The starting design is a 113-residue nanobody, modelled against the LpdD-like chaperone-like domain-containing protein from Clostridia.

Target sequence: METDNFWEIKKKLTFTEICVEVRRLGDDYHILVSGGECPHIGCTVLAIPRPSLDGSGKMSSTASVLNVTGHKDEEVCRYLAEKVSAGKKTTVVCTGGIHMDGITKEQIAEIVEAMRIIAGEIVDK

Starting nanobody: DVQLVESGGGLVQPGGSLRLSCAASESISMFDDMAWYRQGPGEQRELVAVIEDLVTTTYADSVKGRFTISRDNAKNMVYLLMSNLRPEDTAVYYCNRIGEGPWGQGTQVTVSS

In silico complex, binder last:
């Protein structure tokens, strides 16, 4: 069920489907990422917006990470949490992961491209 | 912060080849796009080659067809293969993530007879 405060983004890849569930809590976001053969929670990331340290006036974010298993899950969750937190200027929590054992460089590149597109869709909505 | 250390530079004759290496102190994120830059004597630092999404490469016109950027995330390495080198390629070469960040020491490439 999709509402103004809850929706899904799905991206079909050559080897899996990525599903990102987005829930708003006031101005804040909770994001759940899943994909791969064995869906699981590999990490939880809290991102909080802050002005960029480069002095440009752009927004950035600071992330805190709780890992359960692998580093690749962390990279996906952290990327989404940080990008949405900076783009929406609010608190974001991202949980979940994408099962990536034994995948090729080209498959990882598919994941990276999909995550950039998904982050942009969330930020632009 | 990830520390990036460039190596592989040296003195080479015109037409020669070199492979530059960039070693990271920690894992480079799969979401980081990586690049090689260079700065010649009295010049501003310029972008030479970019690798995006782990596979998509883009080159400055002055090096297209002669330089190849590549990346090995398993080894935390970025490479620049330079062939058919010319005197104007003489510069200090730097590796960095796309965007502004701390620069390493670089590696000197000198192309001369």
């Amino acid at each position: 069920m999709e509402t103004d405060n809850f929706w899904e983004i799905k991206k079909k890849l050559t080897f899996t489907e990525i599903c990102v569930e987005v829930r708003r809590l006031g101005d804040d976001y909770h994001i759940l990422v899943s994909g791969g053969e064995c869906p699981h929670i590999g990490c939880t990331v809290l991102a909080i917006p802050r002005p960029s340290l480069d002095g440009s006036g752009k927004m950035s974010s600071t992330a805190s990470v709780l890992n359960v298993t692998g580093h690749k899950d962390e990279e996906v969750c952290r990327y989404l949490a940080e990008k949405v937190s900076a783009g929406k200027k609010t608190t974001v929590v991202c949980t979940g992961g994408i099962h990536m054992d034994g995948i090729t460089k080209e498959q990882i590149a598919e994941i990276v491209e999909a995550m950039r597109i998904i982050a942009g869709e969330i930020v632009d909505k | 912060d990830v520390q990036l250390v460039e190596s592989g530079g040296g003195l080479v004759q015109p037409g020669g080849s070199l492979r530059l290496s960039c070693a990271a102190s920690e894992s480079i994120s799969m979401f980081d796009d990586m690049a090689w830059y260079r700065q010649g004597p009295g010049e501003q630092r310029e972008l030479v080659a970019v690798i995006e999404d782990l596979v998509t490469t883009t080159y400055a016109d002055s090096v297209k067809g002669r330089f190849t950027i590549s990346r090995d995330n398993a080894k935390n390495m970025v490479y620049l293969l330079m062939s058919n080198l010319r005197p104007e390629d003489t510069a200090v070469y730097y590796c960095n993530r796309i965007g502004e960040g701390p620069w390493g020491q670089g590696t000197q490439v000198t192309v001369s007879s």

Residues are numbered sequentially along each chain, not by an antibody scheme. The nanobody sits on a helical face of the target. In CDR1, Phe31 packs against the target's Glu75, Val76, Tyr79, Val112 and Met115, and its backbone hydrogen-bonds to Arg116. Ser29 and the backbone of Met30 hydrogen-bond to Glu75, while Met30 also rests on Glu75, Met100 and Val112.

The binder's Asp33 and Asp53 form salt bridges with the target's Arg116. In CDR2, Leu54 lies on Ile108 and Val55 on Ala109, and framework Arg71 makes a backbone hydrogen bond with Lys105.

Every structure and effect on binding here is a computational judgment, not a measurement. Each design mutates the template, meaning the best nanobody so far, and is compared with it.

## Design 1: positions 31 and 33

With phenylalanine 31 to tryptophan and aspartate 33 to serine, the complex is predicted to be far looser. No reliable pose emerges, so any explanation is an inference. Tryptophan may be too large for the site between the target's Val76, Tyr79 and Met115, and serine cannot form a salt bridge with Arg116.

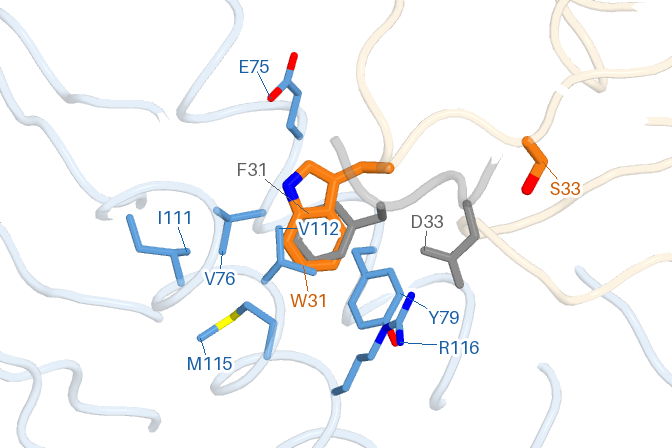
Phenylalanine 31 to tryptophan and aspartate 33 to serine near Tyr79 and Arg116, with old side chains gray, new ones orange and target residues blue. Dashes in these pictures mark polar contacts in a single prediction; the text goes by what most predictions agree on, which may be fewer bonds.

## Design 2: positions 31 and 53

Phenylalanine 31 to histidine with aspartate 53 to glutamate is expected to weaken the complex greatly. The binder's placement is uncertain. Histidine keeps a ring but brings polar nitrogens to a largely nonpolar site, while glutamate keeps the charge that pairs with the target's Arg116 but carries it farther out. Either could be responsible.

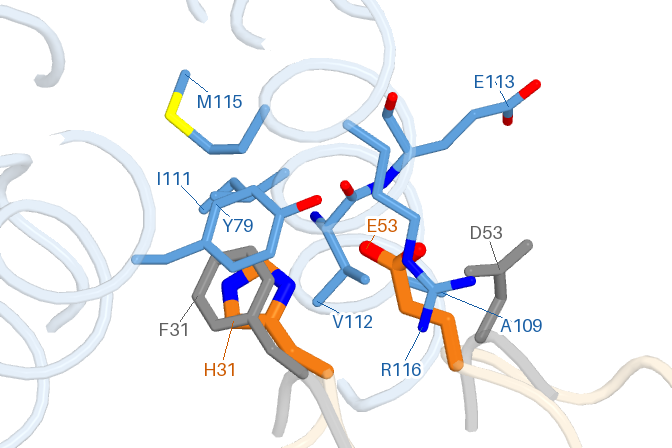
Phenylalanine 31 to histidine and aspartate 53 to glutamate, overlaid on the template's pose near Tyr79 and Arg116.

## Design 3: positions 53 and 54

Aspartate 53 to asparagine with leucine 54 to proline is neutral for predicted binding. Asn53 gives up the salt bridge and rests on the target's Ala109, while Pro54 keeps Ile108 and adds Lys105. The binder's Val55 leaves Ala109, and Arg71 loses its hydrogen bond. The new packing may offset these losses, and the template stays.

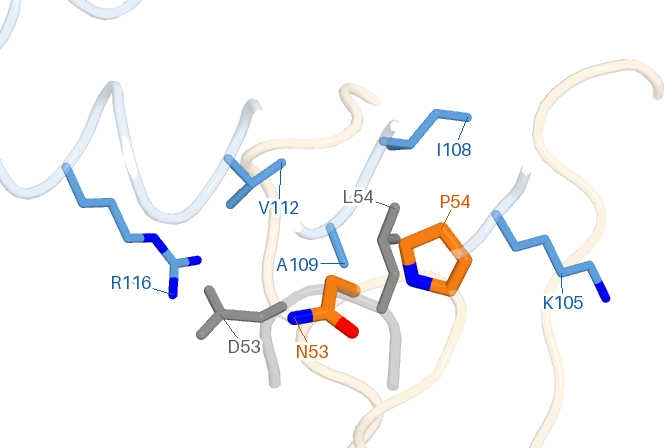
Aspartate 53 to asparagine and leucine 54 to proline beside Lys105, Ile108 and Ala109.

## Design 4: positions 31 and 33

The binder carrying phenylalanine 31 to serine and aspartate 33 to leucine shows a large loss of predicted affinity. It finds no dependable pose. Serine would leave most of the ring's space against the target's Tyr79 and Val112 empty, and leucine offers Arg116 no charge.

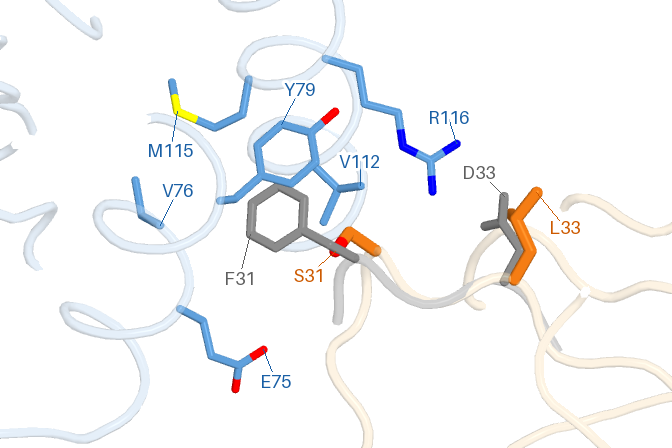
Phenylalanine 31 to serine and aspartate 33 to leucine, overlaid on the template's pose near Tyr79, Val112 and Arg116.

## Design 5: positions 29 and 55

With serine 29 to aspartate and valine 55 to methionine, the modelled interaction suffers. The pose is unresolved. Aspartate would replace a hydrogen bond to the target's Glu75 with a like charge, and methionine puts a long, flexible chain where compact valine meets Ala109.

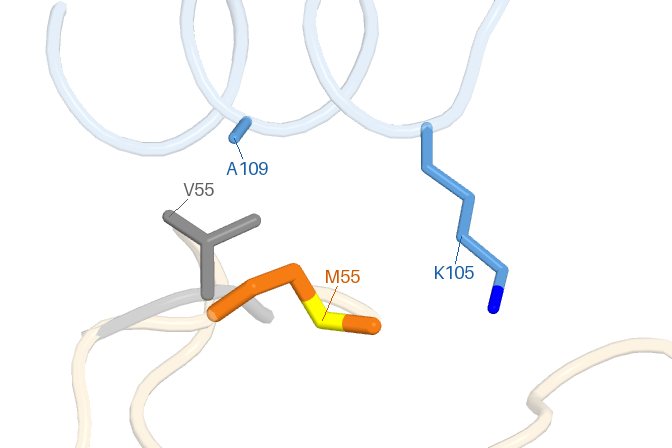
Valine 55 to methionine, overlaid on the template's pose near Lys105 and Ala109.

## Design 6: positions 33 and 53

Aspartate 33 to tryptophan and aspartate 53 to valine give a complex that is predicted to be looser. Both acidic partners of the target's Arg116 disappear at once, and a bulky ring takes the place of one. Without a trustworthy pose, lost charge and crowding cannot be told apart.

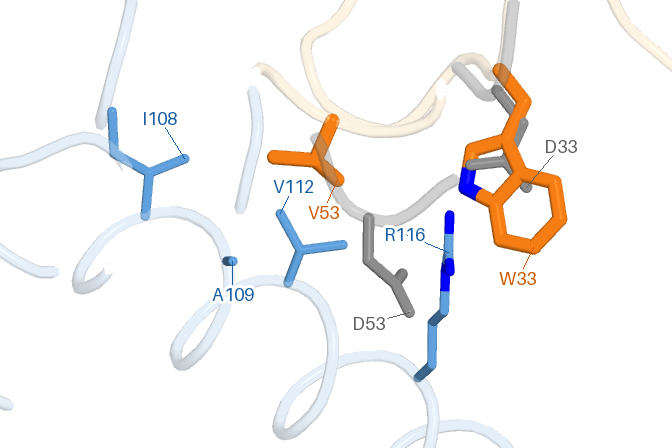
Aspartate 33 to tryptophan and aspartate 53 to valine near Val112 and Arg116.

## Design 7: positions 52 and 54

Glutamate 52 to lysine with leucine 54 to tyrosine is expected to strengthen the complex. Where leucine touches only the target's Ile108, Tyr54 spreads across Lys105, Ile108 and Ala109, although the binder's Arg71 loses its hydrogen bond. A broad ring plausibly suits this stretch of helix. Neither residue at 52 makes steady contact, but the charge reversal could act indirectly. This design becomes the template.

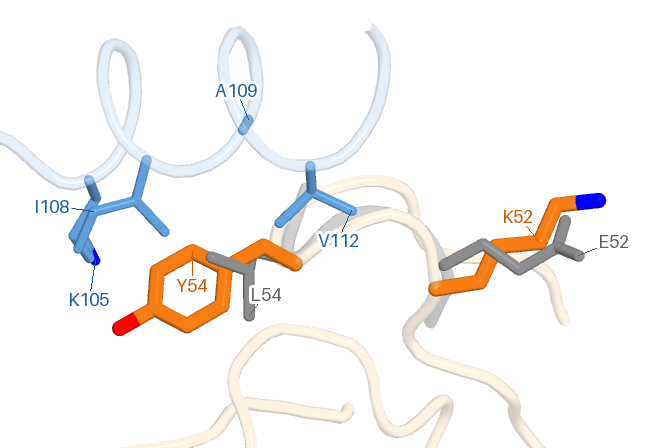
Glutamate 52 to lysine and leucine 54 to tyrosine, with Lys105, Ile108 and Ala109.

## Design 8: positions 31 and 54

Phenylalanine 31 to valine with tyrosine 54 to phenylalanine is strongly unfavorable for predicted binding. No convincing pose is found. Position 54 loses only a hydroxyl, whereas position 31 loses the ring that spans the target's Val76, Tyr79 and Met115, making it the likelier cause.

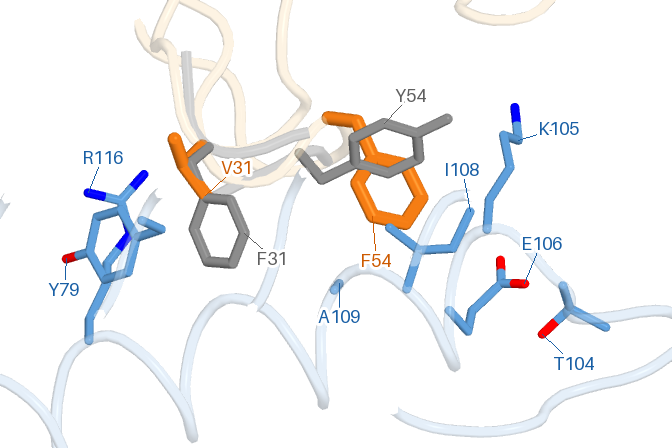
Phenylalanine 31 to valine and tyrosine 54 to phenylalanine, overlaid on the template's pose near Tyr79, Lys105 and Ile108.

## Design 9: positions 29 and 53

The binder with serine 29 to isoleucine and aspartate 53 to tyrosine shows a steep drop in computed affinity. Its position on the target is uncertain. Both mutations replace small polar groups with bulk, which would remove a hydrogen bond to the target's Glu75 and a salt bridge to Arg116.

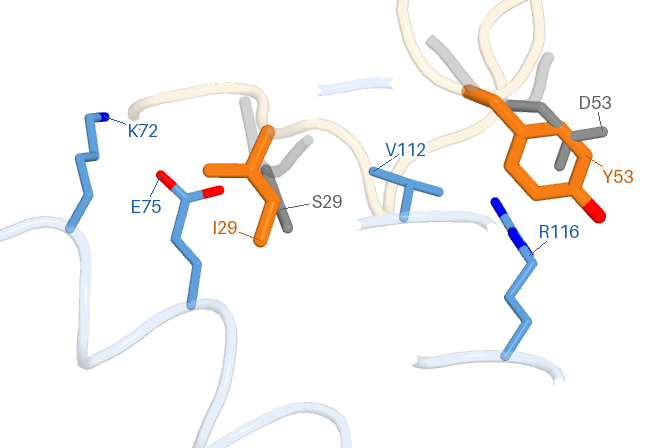
Serine 29 to isoleucine and aspartate 53 to tyrosine, overlaid on the template's pose near Glu75 and Arg116.

## Design 10: position 30

With methionine 30 to valine, the predicted interaction is essentially unaffected. Valine keeps the backbone hydrogen bond to the target's Glu75 and the packing that methionine has in this template, on Glu75, Ile108 and Val112. The binder's Tyr54 slips off Ala109. Methionine's length seems unnecessary, but the mutation is not carried forward.

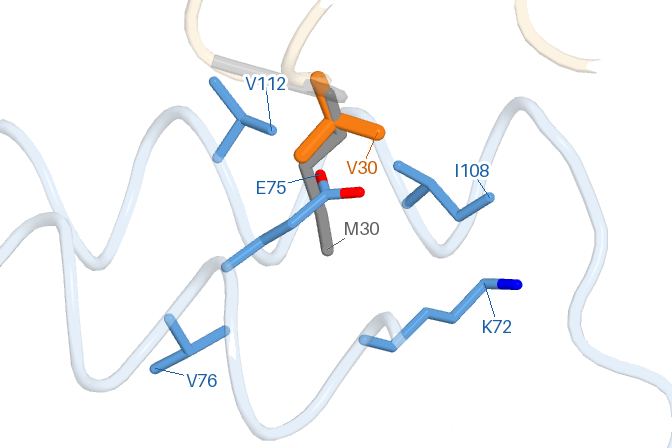
Methionine 30 to valine among Glu75, Ile108 and Val112.

## Design 11: positions 33 and 55

With aspartate 33 to valine and valine 55 to isoleucine, the complex is predicted to be tighter. Val33 only grazes the target's Arg116, and Ile55 packs on Glu106 and Ala109, where valine meets Lys105 and Ala109.

The binder's neighboring residues adjust. Asp53 trades its salt bridge for packing on Ala109, which Tyr54 leaves, and Lys52 gains a backbone hydrogen bond with Arg116 despite the closeness of their like charges. Both original salt bridges thus appear dispensable in this setting. This design becomes the template.

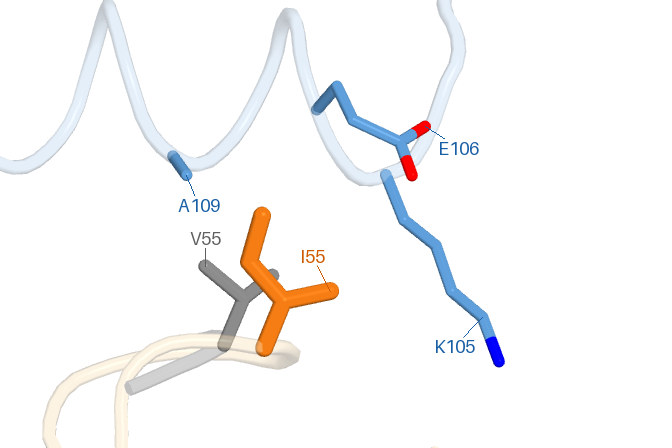
Valine 55 to isoleucine beside Lys105, Glu106 and Ala109.

## Design 12: positions 54 and 55

Tyrosine 54 to leucine with isoleucine 55 to valine is expected to leave the complex unchanged. Leu54 covers the target's Lys105 and Ile108 as tyrosine does, and Val55 keeps Glu106 while exchanging Ala109 for Lys105. Since both mutations restore starting residues, the binder's Lys52 and Val33 may account for much of the progress so far. The template keeps Tyr54 and Ile55.

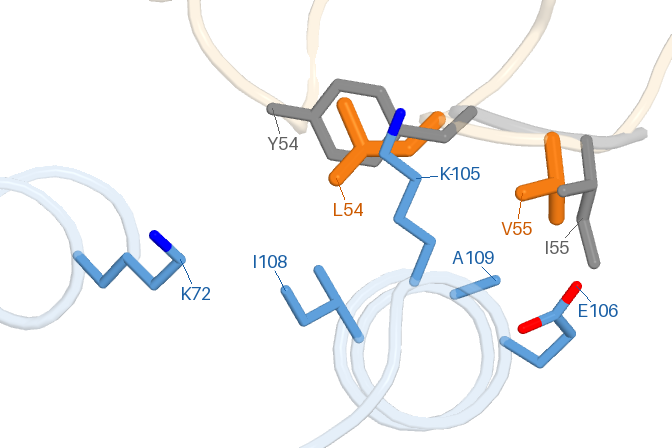
Tyrosine 54 to leucine and isoleucine 55 to valine along Lys105, Glu106, Ile108 and Ala109.

## Design 13: positions 29 and 31

Serine 29 to threonine with phenylalanine 31 to serine is highly unfavorable for modelled binding. No pose can be trusted. Ser29 only brushes the target's Glu75 in this template, so the loss of Phe31's extensive packing is the more probable explanation.

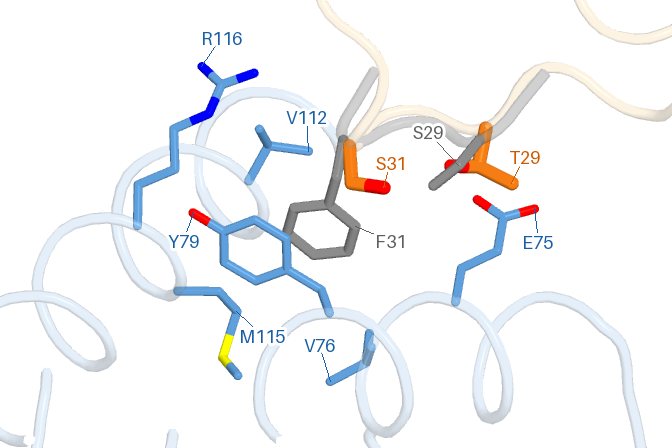
Serine 29 to threonine and phenylalanine 31 to serine, overlaid on the template's pose near Glu75, Tyr79 and Met115.

## Design 14: position 55

The binder carrying isoleucine 55 to aspartate shows a large loss of predicted affinity. Asp55 leaves the target's Glu106 and Ala109 and scarcely reaches Lys105. The effect spreads through the binder: Asp53 loses Ala109, Lys52 loses its hydrogen bond to Arg116, and Met30 loses a contact with Lys72. A carboxylate probably suits neither acidic Glu106 nor nonpolar Ala109.

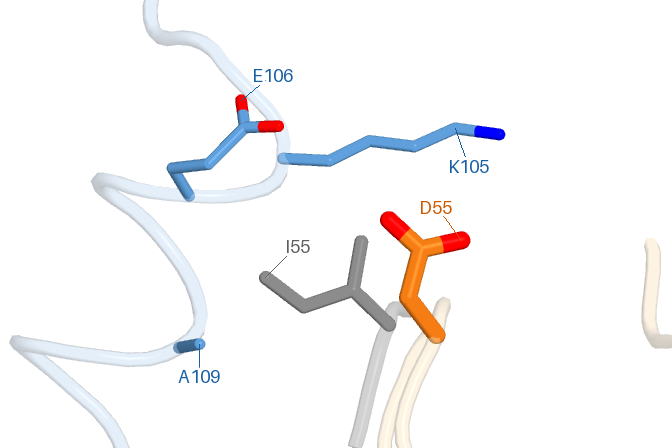
Isoleucine 55 to aspartate near Lys105, Glu106 and Ala109.

## Design 15: position 29

With serine 29 to leucine, the computed interaction suffers. Leucine packs on the target's Glu75, which serine hardly touches, so added contact does not itself mean improvement. A greasy side chain may hinder the glutamate's hydration, though the contacts do not establish this.

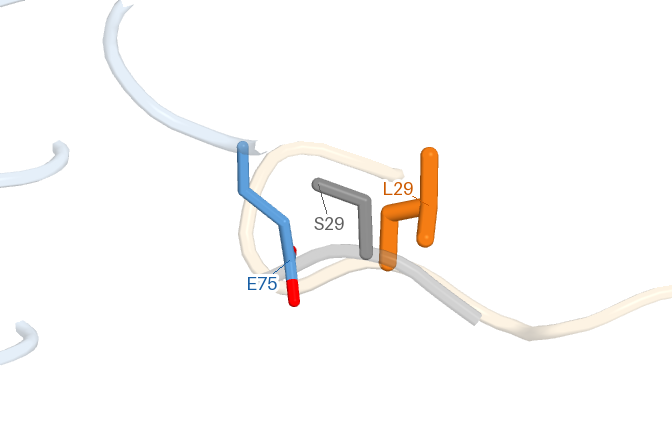
Serine 29 to leucine next to Glu75.

## Design 16: positions 53 and 55

Aspartate 53 to asparagine and isoleucine 55 to valine give a complex predicted to be much looser. Asn53 stays on the target's Ala109 and adds a hydrogen bond to Glu113, while Val55 keeps Glu106 but loses Ala109. These modest changes do not explain so large a drop. Each mutation appears earlier in a neutral pair, so context seems to matter.

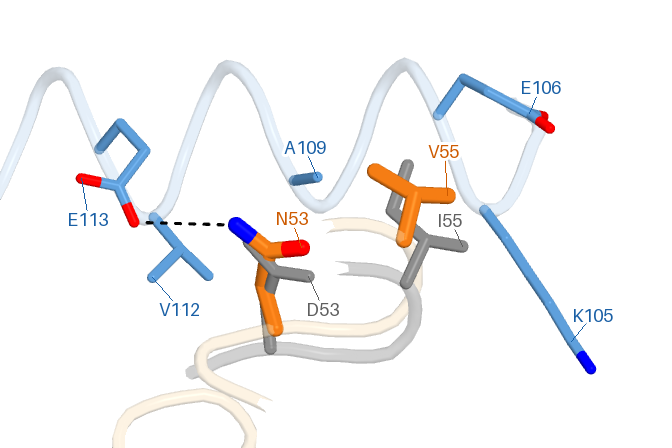
Aspartate 53 to asparagine and isoleucine 55 to valine near Glu106, Ala109 and Glu113.

## Design 17: positions 29 and 55

Serine 29 to histidine with isoleucine 55 to methionine is expected to weaken the complex greatly. His29 packs on the target's Glu75, and Met55 retains Glu106 and Ala109, but the binder's Tyr54 comes off Ile108. Extra bulk at 29 or the longer chain at 55 may shift the loops.

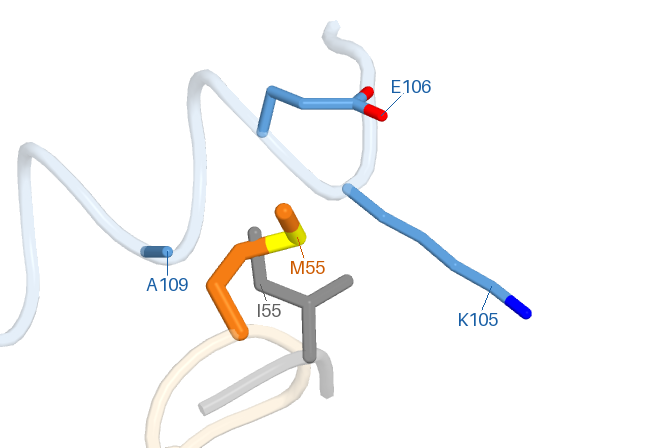
Isoleucine 55 to methionine beside Lys105, Glu106 and Ala109.

## Design 18: position 30

Methionine 30 to valine, now on the template containing Val33 and Ile55, is favorable for predicted binding. Valine keeps the backbone hydrogen bond to the target's Glu75 and the packing on Val112, but gives up packing on Lys72, Glu75 and Ile108. The binder's Ile55 gains Lys105.

The smaller residue may let CDR2 settle more closely. The same mutation is neutral in design 10, so its value evidently depends on its surroundings. This design becomes the template.

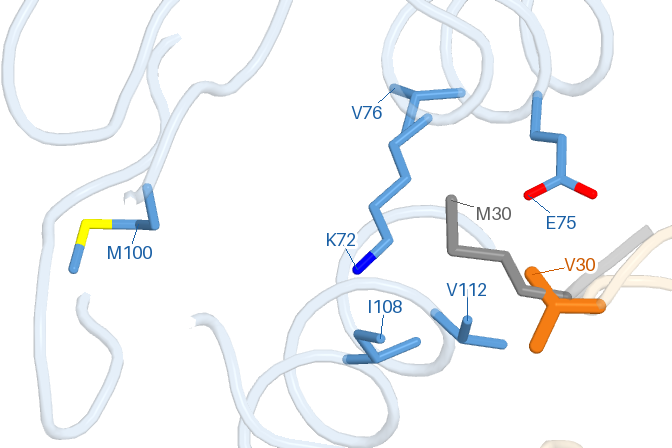
Methionine 30 to valine among Lys72, Glu75, Ile108 and Val112.

## Design 19: positions 28 and 54

The binder with isoleucine 28 to threonine and tyrosine 54 to methionine shows a large fall in predicted affinity. Thr28 loses isoleucine's faint contact with the target's Glu75. Met54 keeps Lys105 but leaves Ile108, which the binder's Val30 now touches. Poorer coverage of Ile108 from position 54 may contribute, as may a change in the shape of CDR1.

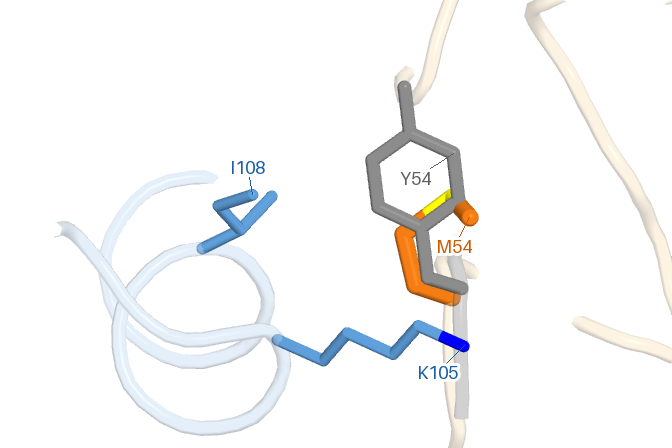
Tyrosine 54 to methionine beside Lys105 and Ile108.

## The final design

Design 18 is the best overall, with a confidently modelled interface and far stronger predicted binding than the start. It carries methionine 30 to valine, aspartate 33 to valine, glutamate 52 to lysine, leucine 54 to tyrosine and valine 55 to isoleucine.

Final nanobody: DVQLVESGGGLVQPGGSLRLSCAASESISVFDVMAWYRQGPGEQRELVAVIKDYITTTYADSVKGRFTISRDNAKNMVYLLMSNLRPEDTAVYYCNRIGEGPWGQGTQVTVSS

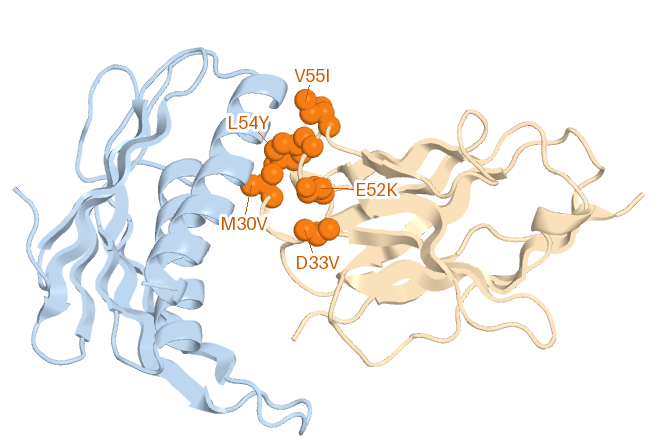
The final complex, with the target pale blue, the binder pale orange and the side chains that differ from the start as orange spheres.

## What the target asks of a binder

The predictions favor phenylalanine at binder position 31, set against the target's Glu75, Val76, Tyr79, Val112 and Met115. Every design that replaces it fares far worse, although each also carries a second mutation. Beside it, they favor compact Val30 on Val112 in the final setting, and small, polar Ser29.

In CDR2, they favor close packing along the target's helix from Lys105 to Val112. Asp53 rests on Ala109 and Val112, and tyrosine at 54 covers Lys105 and Ile108, as leucine can in one setting. Position 55 suits a branched hydrophobic residue, with isoleucine reaching Lys105, Glu106 and Ala109.

Backbone hydrogen bonds link Val30 to the target's Glu75, and Phe31 and Lys52 to Arg116. With Lys52 and Val33 in place, the original salt bridges appear unnecessary. The predictions argue against replacing Phe31, adding bulk at 29, placing an acid at 55 and, less certainly, using methionine at 54 or 55.